Researcher: The target is a co-chaperone DjlA N-terminal domain-containing protein from Cyanophyceae.

Target sequence: MREKLRLSLSEIAKEDVTQNEREAIIELMMMVMYSDKTLKLTEDEAIKEYASSIEWESPLSLEFYFAKVTPKIRTALSNDEKMHVFLKDINSRIETEVVKAQVLLVCNDLAMADAEFSAEEKDLLKNISQVFQIN

Starting binder: SDAEEANDLSPAAIEIRKRNLRAILRILRRFAKMVKTPEGAKELKMKLLDGPVMNKLTKVLKKATKFVEPDIADEAKEAKALLKLVRKKLKAVQ

Folding the sequences together gives this model.
């Protein structure tokens, strides 16, 4: 399960994304991880490994960045309207359509880490697909 | 229009199309490996949300191969062949 997620994340090549896109991708993955309300060490480690593999270029350390964005993500999960605003922001920060497709695949793998889709995870993935215009 | 055609042939537009082609080819090579087994094909169909992702990849591939430079012609041919193979295998999934 963790190895499958790691492999899926490695498919988003570092040369295919900018730092701004890397931040948007990580924020979306954190939203998917937090949506099932069970934070798992294996999922957290996979996100950290991905961030390291894509050459984190921000002056903020990765740990400080996670602490900064976590409240934003929890707020977005509290309300459907705020979730939609969050997803539109993510969509605007990812410029490449291929990267959006790859990111949706990664979000699927992350949501399936427990072997089954919850209703909440399925709804979230549908919302992401709609905002990314992957129809 | 002449402005749209000129933009399509600019060095920046050419580089974007080559980058998109390489990214799609990597994705399709992985999908082609997955569909070699019935279980891999079933898993892939679920990950693709029963179609939307493949539809998007098809559109992006078409755009990326609109003007094919000679140095990427073999890669473009491979990507198109792999897309057909993957779609065929996914259509056969029960």
């Amino acid at each position: 399960m963790r190895e499958k997620l790691r492999l899926s994340l490695s498919e988003i090549a570092k040369e295919d994304v900018t730092q701004n896109e890397r931040e948007a991708i990580i924020e979306l993955m954190m939203m998917v991880m937090y949506s099932d309300k069970t934070l798992k060490l294996t999922e957290d480690e996979a996100i950290k490994e991905y961030a390291s593999s894509i050459e984190w270029e921000s002056p903020l350390s990765l740990e400080f960045y996670f602490a900064k964005v976590t409240p934003k993500i929890r707020t977005a999960l509290s309300n459907d309207e705020k979730m939609h605003v969050f997803l539109k922001d993510i969509n605007s920060r990812i410029e490449t359509e291929v990267v959006k497709a790859q990111v949706l695949l990664v979000c699927n793998d992350l949501a399936m880490a427990d072997a089954e889709f919850s209703a909440e995870e399925k709804d979230l993935l549908k919302n992401i697909s709609q905002v990314f215009q992957i129809n | 229009s002449d402005a749209e055609e000129a933009n399509d042939l600019s060095p920046a537009a050419i580089e974007i199309r080559k980058r998109n082609l390489r990214a799609i080819l990597r994705i399709l090579r992985r999908f082609a490996k997955m569909v070699k087994t019935p279980e891999g094909a079933k898993e892939l169909k679920m990950k693709l949300l029963d179609g939307p992702v493949m539809n998007k990849l098809t559109k992006v591939l078409k755009k990326a191969t609109k003007f094919v430079e000679p140095d990427i012609a073999d890669e473009a041919k491979e990507a198109k062949a792999l897309l057909k193979l993957v779609r065929k295998k996914l259509k056969a999934v029960q």

Modeller: Every structure and binding outcome here is computed, not measured.

Researcher: What does tyrosine in place of Ile27 do in the binder's second helix?

Modeller: Computed binding goes down, so the start remains our template. Neither design docks reliably, leaving no contacts to explain why.

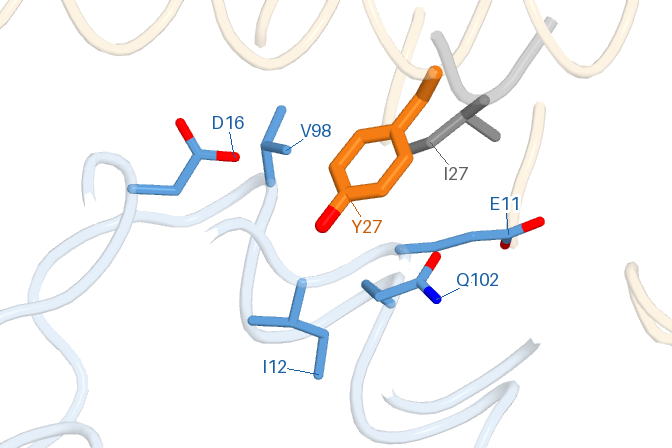
Tyrosine (orange) in place of Ile27 (gray), with target residues including Val98 and Gln102 in blue. Here and below, any dashes link polar atoms that lie close in one sampled model; the discussion ignores those that don't recur across predictions.

Researcher: And phenylalanine in place of Ile24 in helix 2, with tryptophan in place of Lys47 in helix 3?

Modeller: This mutant is a poorer predicted binder. With both aromatic side chains added, its placement remains uncertain.

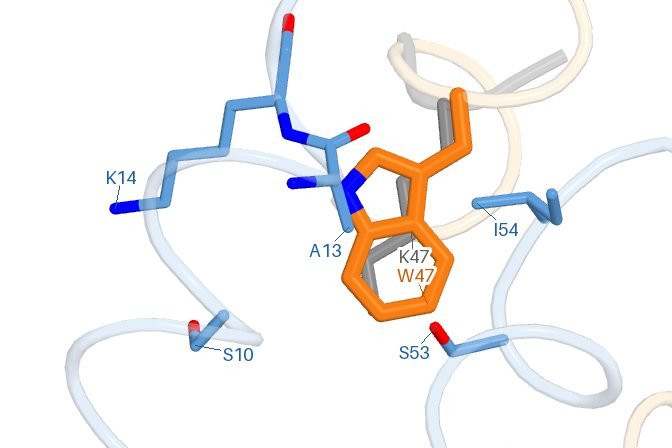
Tryptophan in place of Lys47, the old binder overlaid on the new pose, with target Ala13, Lys14 and Ile54.

Researcher: What about leucine in place of Lys56, in helix 4?

Modeller: Predicted affinity increases greatly, and this becomes the template. The binder now adopts a defined position, with Leu56 against target Lys100 and Ala101. Leucine probably offers a nonpolar surface where lysine would have brought two positive charges together.

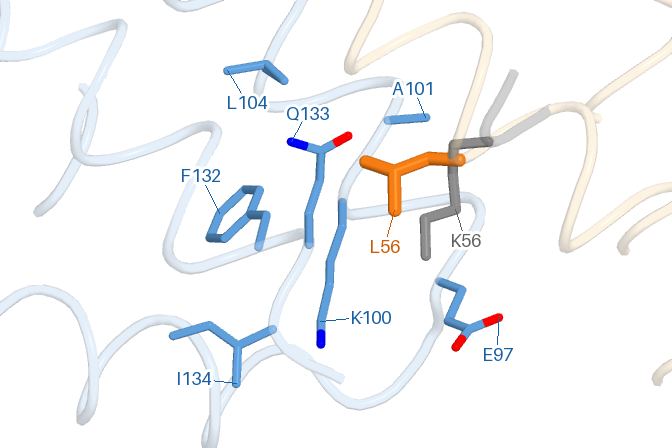
Leucine in place of Lys56, with target Lys100, Ala101 and Leu104.

Researcher: Glutamate in place of Asp71, in a loop?

Modeller: That is predicted to be neutral and is not kept. The charge is preserved, and neither residue consistently reaches the target.

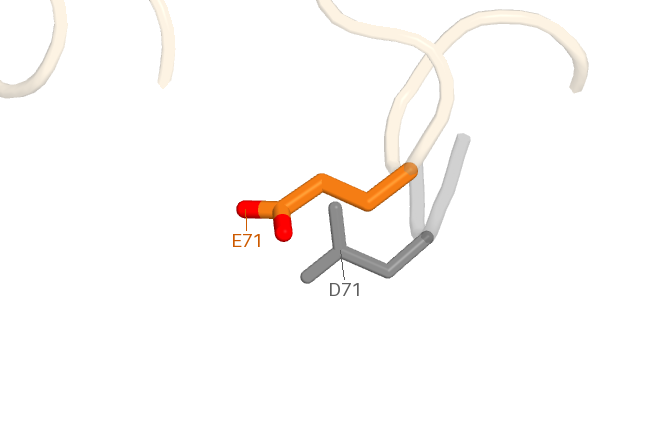
Glutamate in place of Asp71, with no target residue nearby.

Researcher: How about tyrosine in place of Lys47, with histidine in place of Pro52 in helix 4?

Modeller: Computed binding goes down sharply, and reliable docking is lost. In the template, Lys47 forms a salt bridge with target Asp109 and a backbone hydrogen bond to target Asn108, while Pro52 rests on target Ser129. Either change could be responsible.

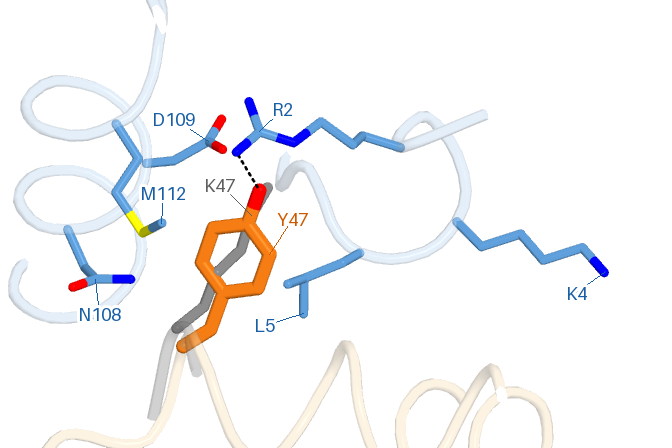
Tyrosine in place of Lys47, with target Lys4, Asn108 and Asp109.

Researcher: Suppose histidine in place of Pro52 comes instead with isoleucine in place of Phe31, in helix 2?

Modeller: The pair is predicted to be strongly deleterious, again with no dependable placement. The ring of Phe31 lies against target Leu105 in the template. Histidine is a suspect common to both mutants, but is never tested alone.

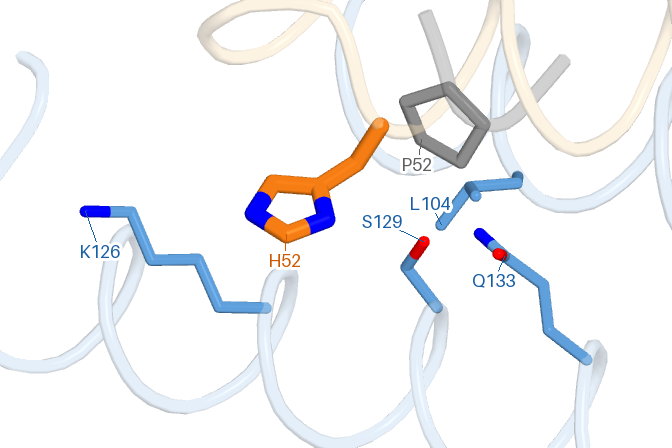
Histidine in place of Pro52, with target Ser129 and Gln133.

Researcher: Lysine in place of Arg19, in helix 2?

Modeller: Predicted affinity is about unchanged, so the template stands. Lysine turns a glancing contact with target Asp16 into a salt bridge, but binder Met46 leaves target Met112, perhaps offsetting the gain.

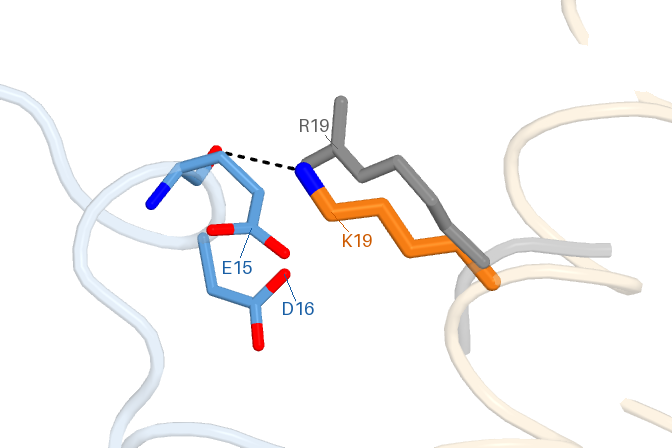
Lysine in place of Arg19, with target Glu15 and Asp16.

Researcher: What happens with tryptophan in place of Ile24?

Modeller: It is a far poorer predicted binder, with no settled position. Isoleucine only grazes target Val98, yet there may be too little room for a bulky indole ring.

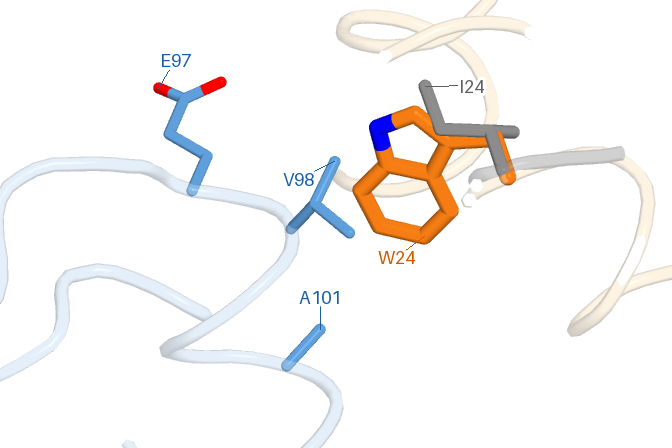
Tryptophan in place of Ile24, with target Glu97, Val98 and Ala101.

Researcher: In helix 3, glutamine in place of Glu43 and glutamate in place of Lys47?

Modeller: This mutant underperforms in silico. The salt bridge to target Lys4 passes from position 43 to Glu47, relieving a lysine pairing there. However, Glu47 now faces the negative target Asp109, and trading that attraction for repulsion plausibly costs more.

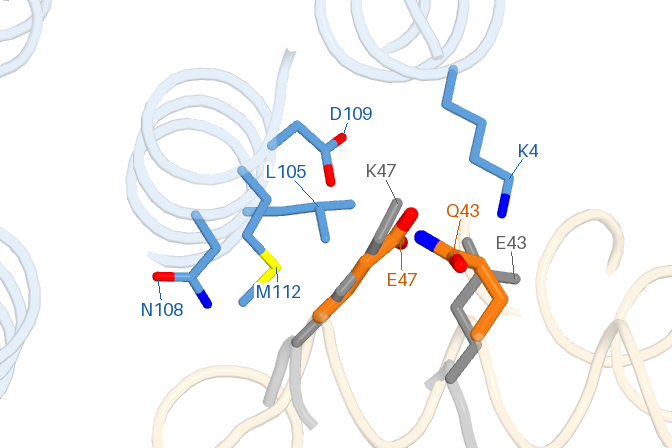
Glutamine in place of Glu43 and glutamate in place of Lys47, with target Lys4 and Asp109.

Researcher: And tyrosines in place of Arg26 and Arg30, in helix 2?

Modeller: Predicted affinity decreases steeply, and the docking becomes uncertain. In the template, Arg26 forms a salt bridge with target Asp16, and Arg30 lies against target Glu11. Neutral rings probably suit this acidic patch less well, though the two changes cannot be separated.

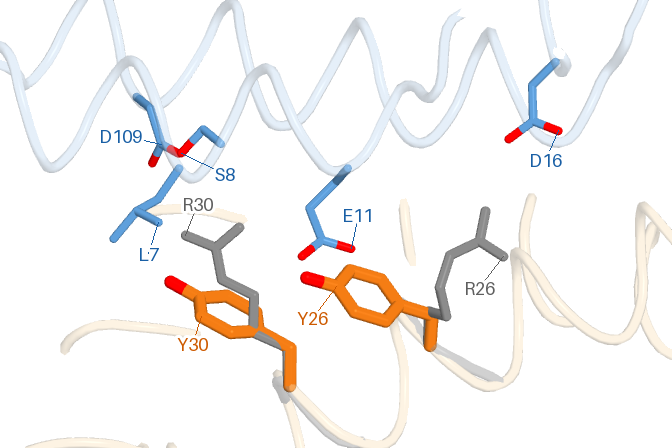
Tyrosines in place of Arg26 and Arg30, overlaid on the template's pose, with target Glu11 and Asp16.

Researcher: What of histidine in place of Lys47, with arginine in place of neighbouring Leu48?

Modeller: Computed binding goes far down, with no trustworthy pose. Mostly uncharged histidine is probably a weak partner for target Asp109. Leu48 only brushes target Asn108, but a long, charged replacement could also contribute.

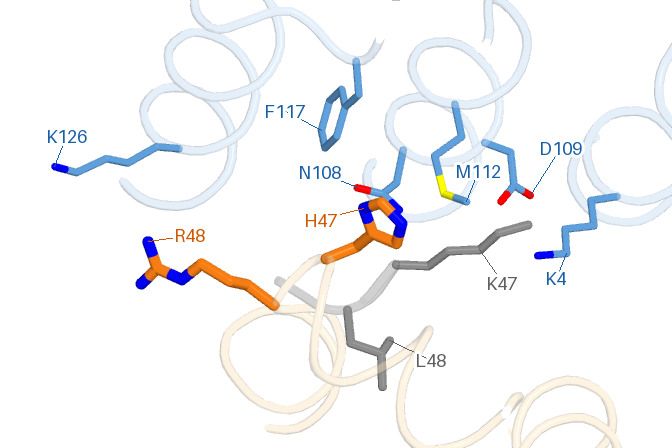
Histidine in place of Lys47 and arginine in place of Leu48, with target Asn108 and Asp109.

Researcher: Arginine in place of Glu43, together with glutamate in place of Lys47?

Modeller: That is predicted to be highly deleterious. Arg43 sits by target Lys4 and Glu47 by target Asp109, so two salt bridges become like-charge pairs. The drop exceeds that with Gln43 and Glu47, suggesting that positive charge at 43 adds a penalty.

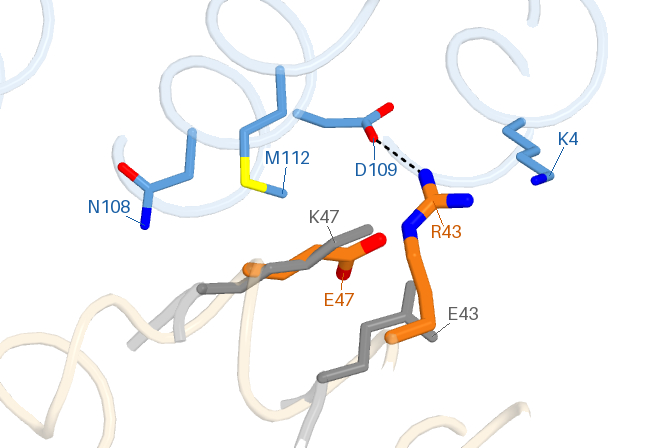
Arginine in place of Glu43 and glutamate in place of Lys47, with target Lys4 and Asp109.

Researcher: How do tryptophan in place of loop residue Leu49 and histidine in place of Lys63, in helix 4, fare?

Modeller: They give a poorer predicted binder. Leucine touches target Asn108, Met112 and Phe117. Tryptophan hydrogen-bonds to Asn108, keeps Phe117, and exchanges Met112 for target Lys122, Leu125 and Lys126. Meanwhile, position 63 loses its salt bridge to target Glu97, which may outweigh the broader packing.

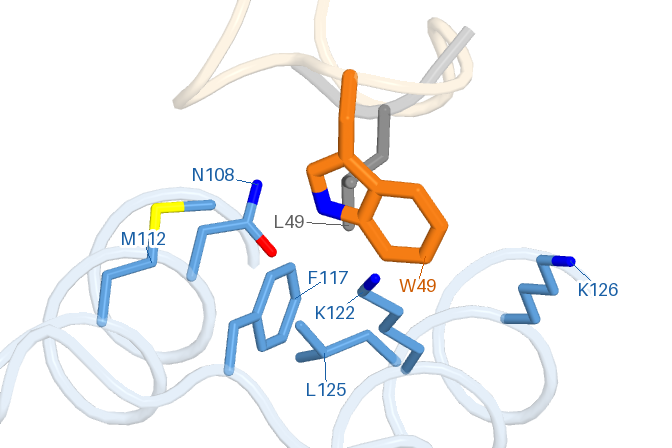
Tryptophan in place of Leu49, with target Asn108, Phe117 and Leu125.

Researcher: Alanine in place of Pro52 and isoleucine in place of Val53, both in helix 4?

Modeller: Predicted affinity decreases. Alanine still meets target Ser129, and isoleucine reaches target Leu105 as well as Leu104. But binder Met46 and Leu49 lose their packing against target Met112 and Asn108, respectively, hinting at an unfavorable shift nearby.

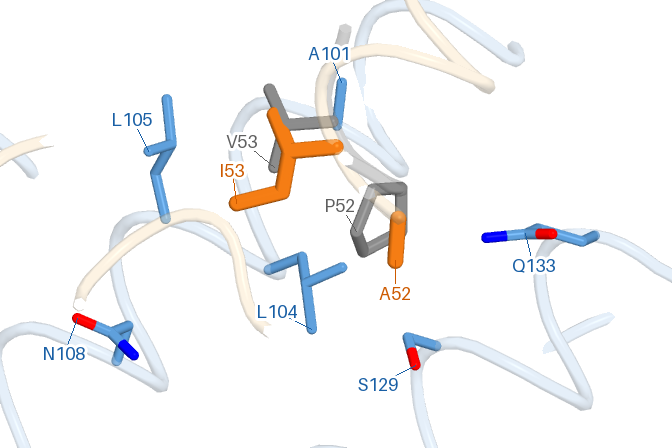
Alanine in place of Pro52 and isoleucine in place of Val53, with target Leu104, Leu105 and Ser129.

Researcher: And alanine in place of Pro52 with threonine in place of Ile24?

Modeller: Computed binding goes up, and both changes enter the template. Thr24 grazes target Val98 as isoleucine does, while Ala52 touches target Gln133 besides Ser129. Binder Asn20 gains target Val98 and binder Leu56 gains target Glu97, although the Met46 contact is lost. Smaller side chains may let the helices settle closer, but neither change earns the credit alone.

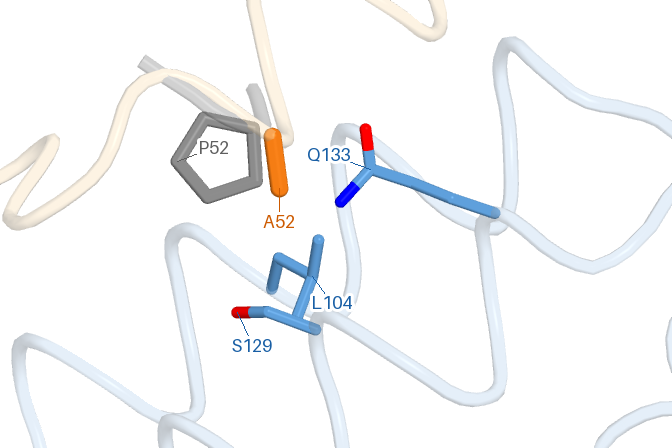
Alanine in place of Pro52, with target Leu104, Ser129 and Gln133.

Researcher: What about serine in place of Ile27 and leucine in place of Ala52?

Modeller: The mutant underperforms badly in silico and no longer docks convincingly. Serine may give up isoleucine's packing against target Gln102, leucine may crowd target Ser129 and Gln133, or both.

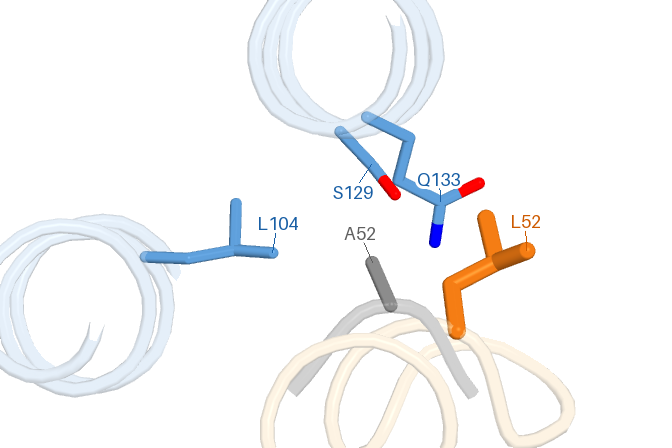
Leucine in place of Ala52, with target Ser129 and Gln133.

Researcher: Lysine in place of Ile16 in helix 2, with alanine in place of Val60 in helix 4?

Modeller: The pair is predicted to be beneficial and is carried forward. Ile16 has no lasting contact, whereas lysine forms a salt bridge with target Glu95. Alanine retains valine's contacts with target Glu97 and Val98. Binder Leu49 and Leu56 gain target Leu104, and binder Lys63 adds packing against Glu97, while Ala52 leaves target Ser129. Both added charge and reduced bulk could help.

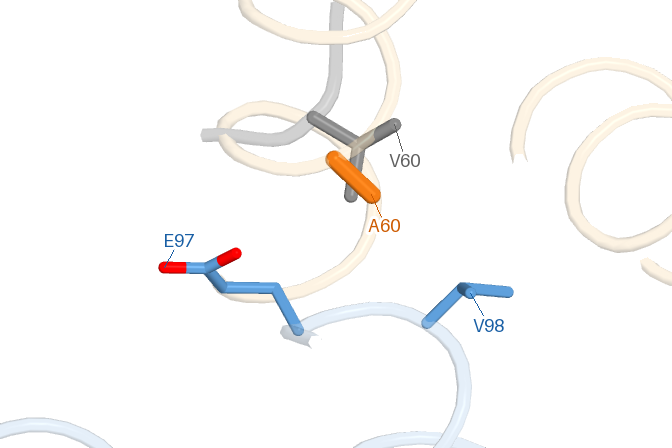
Alanine in place of Val60, with target Glu97 and Val98.

Researcher: And lysine in place of Arg19, with phenylalanine in place of Leu56?

Modeller: Predicted affinity decreases sharply, so the template stays. Lys19 hydrogen-bonds to the backbone of target Asp16. Phe56 reaches target Ile134 but loses target Lys100, Leu104 and Phe132. Despite some new contacts elsewhere, the binder's Lys16 salt bridge disappears, as does packing of Asn20 on target Val98 and Val53 on target Leu104. Lys19 alone is neutral in an earlier template, so the rigid ring is the likelier cause.

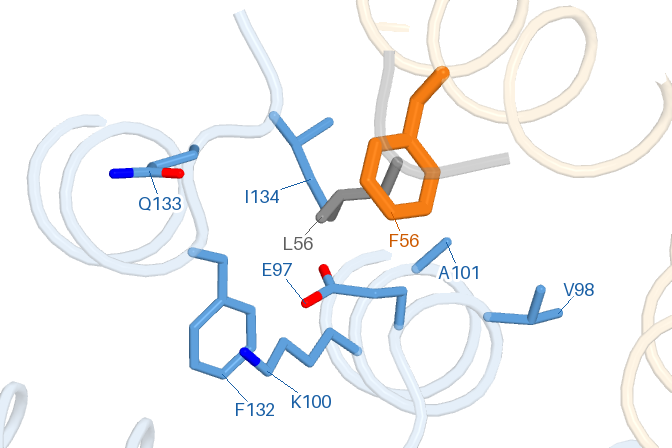
Phenylalanine in place of Leu56, with target Glu97, Ala101 and Ile134.

Researcher: Which design is best overall?

Modeller: The one carrying Lys16, Thr24, Ala52, Leu56 and Ala60. It is a far better predicted binder than the start, with a confidently modelled interface.

Its sequence: SDAEEANDLSPAAIEKRKRNLRATLRILRRFAKMVKTPEGAKELKMKLLDGAVMNLLTKALKKATKFVEPDIADEAKEAKALLKLVRKKLKAVQ

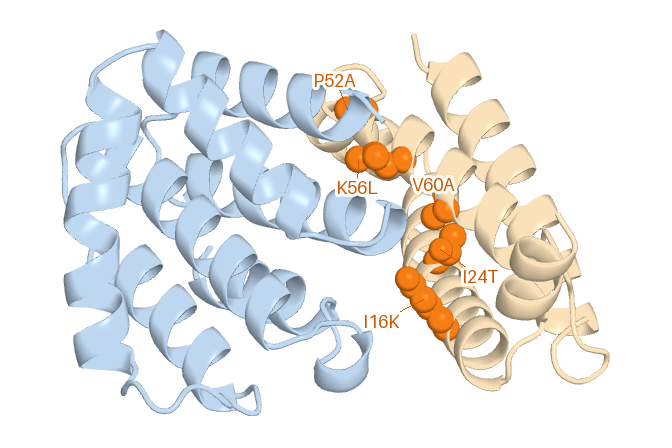
The final complex, target pale blue and binder pale orange, with side chains that differ from the start as orange spheres.

Researcher: So what does this target want from a binder?

Modeller: The predictions favor a nonpolar centre of moderately sized side chains. Leucine at 56 has the clearest support, lying against target Glu97, Lys100, Ala101, Leu104 and Phe132. Binder Phe31, Leu49, Val53 and Leu57 extend that surface over target Ala101, Leu104 and Leu105, while binder Ile27 covers target Gln102. Compact residues at 20, 23 and 60 fit around target Val98, and binder Ala52 and a hydrogen-bonding Asn55 meet target Gln133.

Around this centre, they favor positive side chains facing acids: binder Lys16, Arg26, Lys47 and Lys63 pair with target Glu95, Asp16, Asp109 and Glu97, respectively. They argue against tryptophan at 24 and, on the less certain evidence of paired changes, against bulky residues at 52, phenylalanine at 56, reversed charges at 43 and 47, and removing those salt bridges.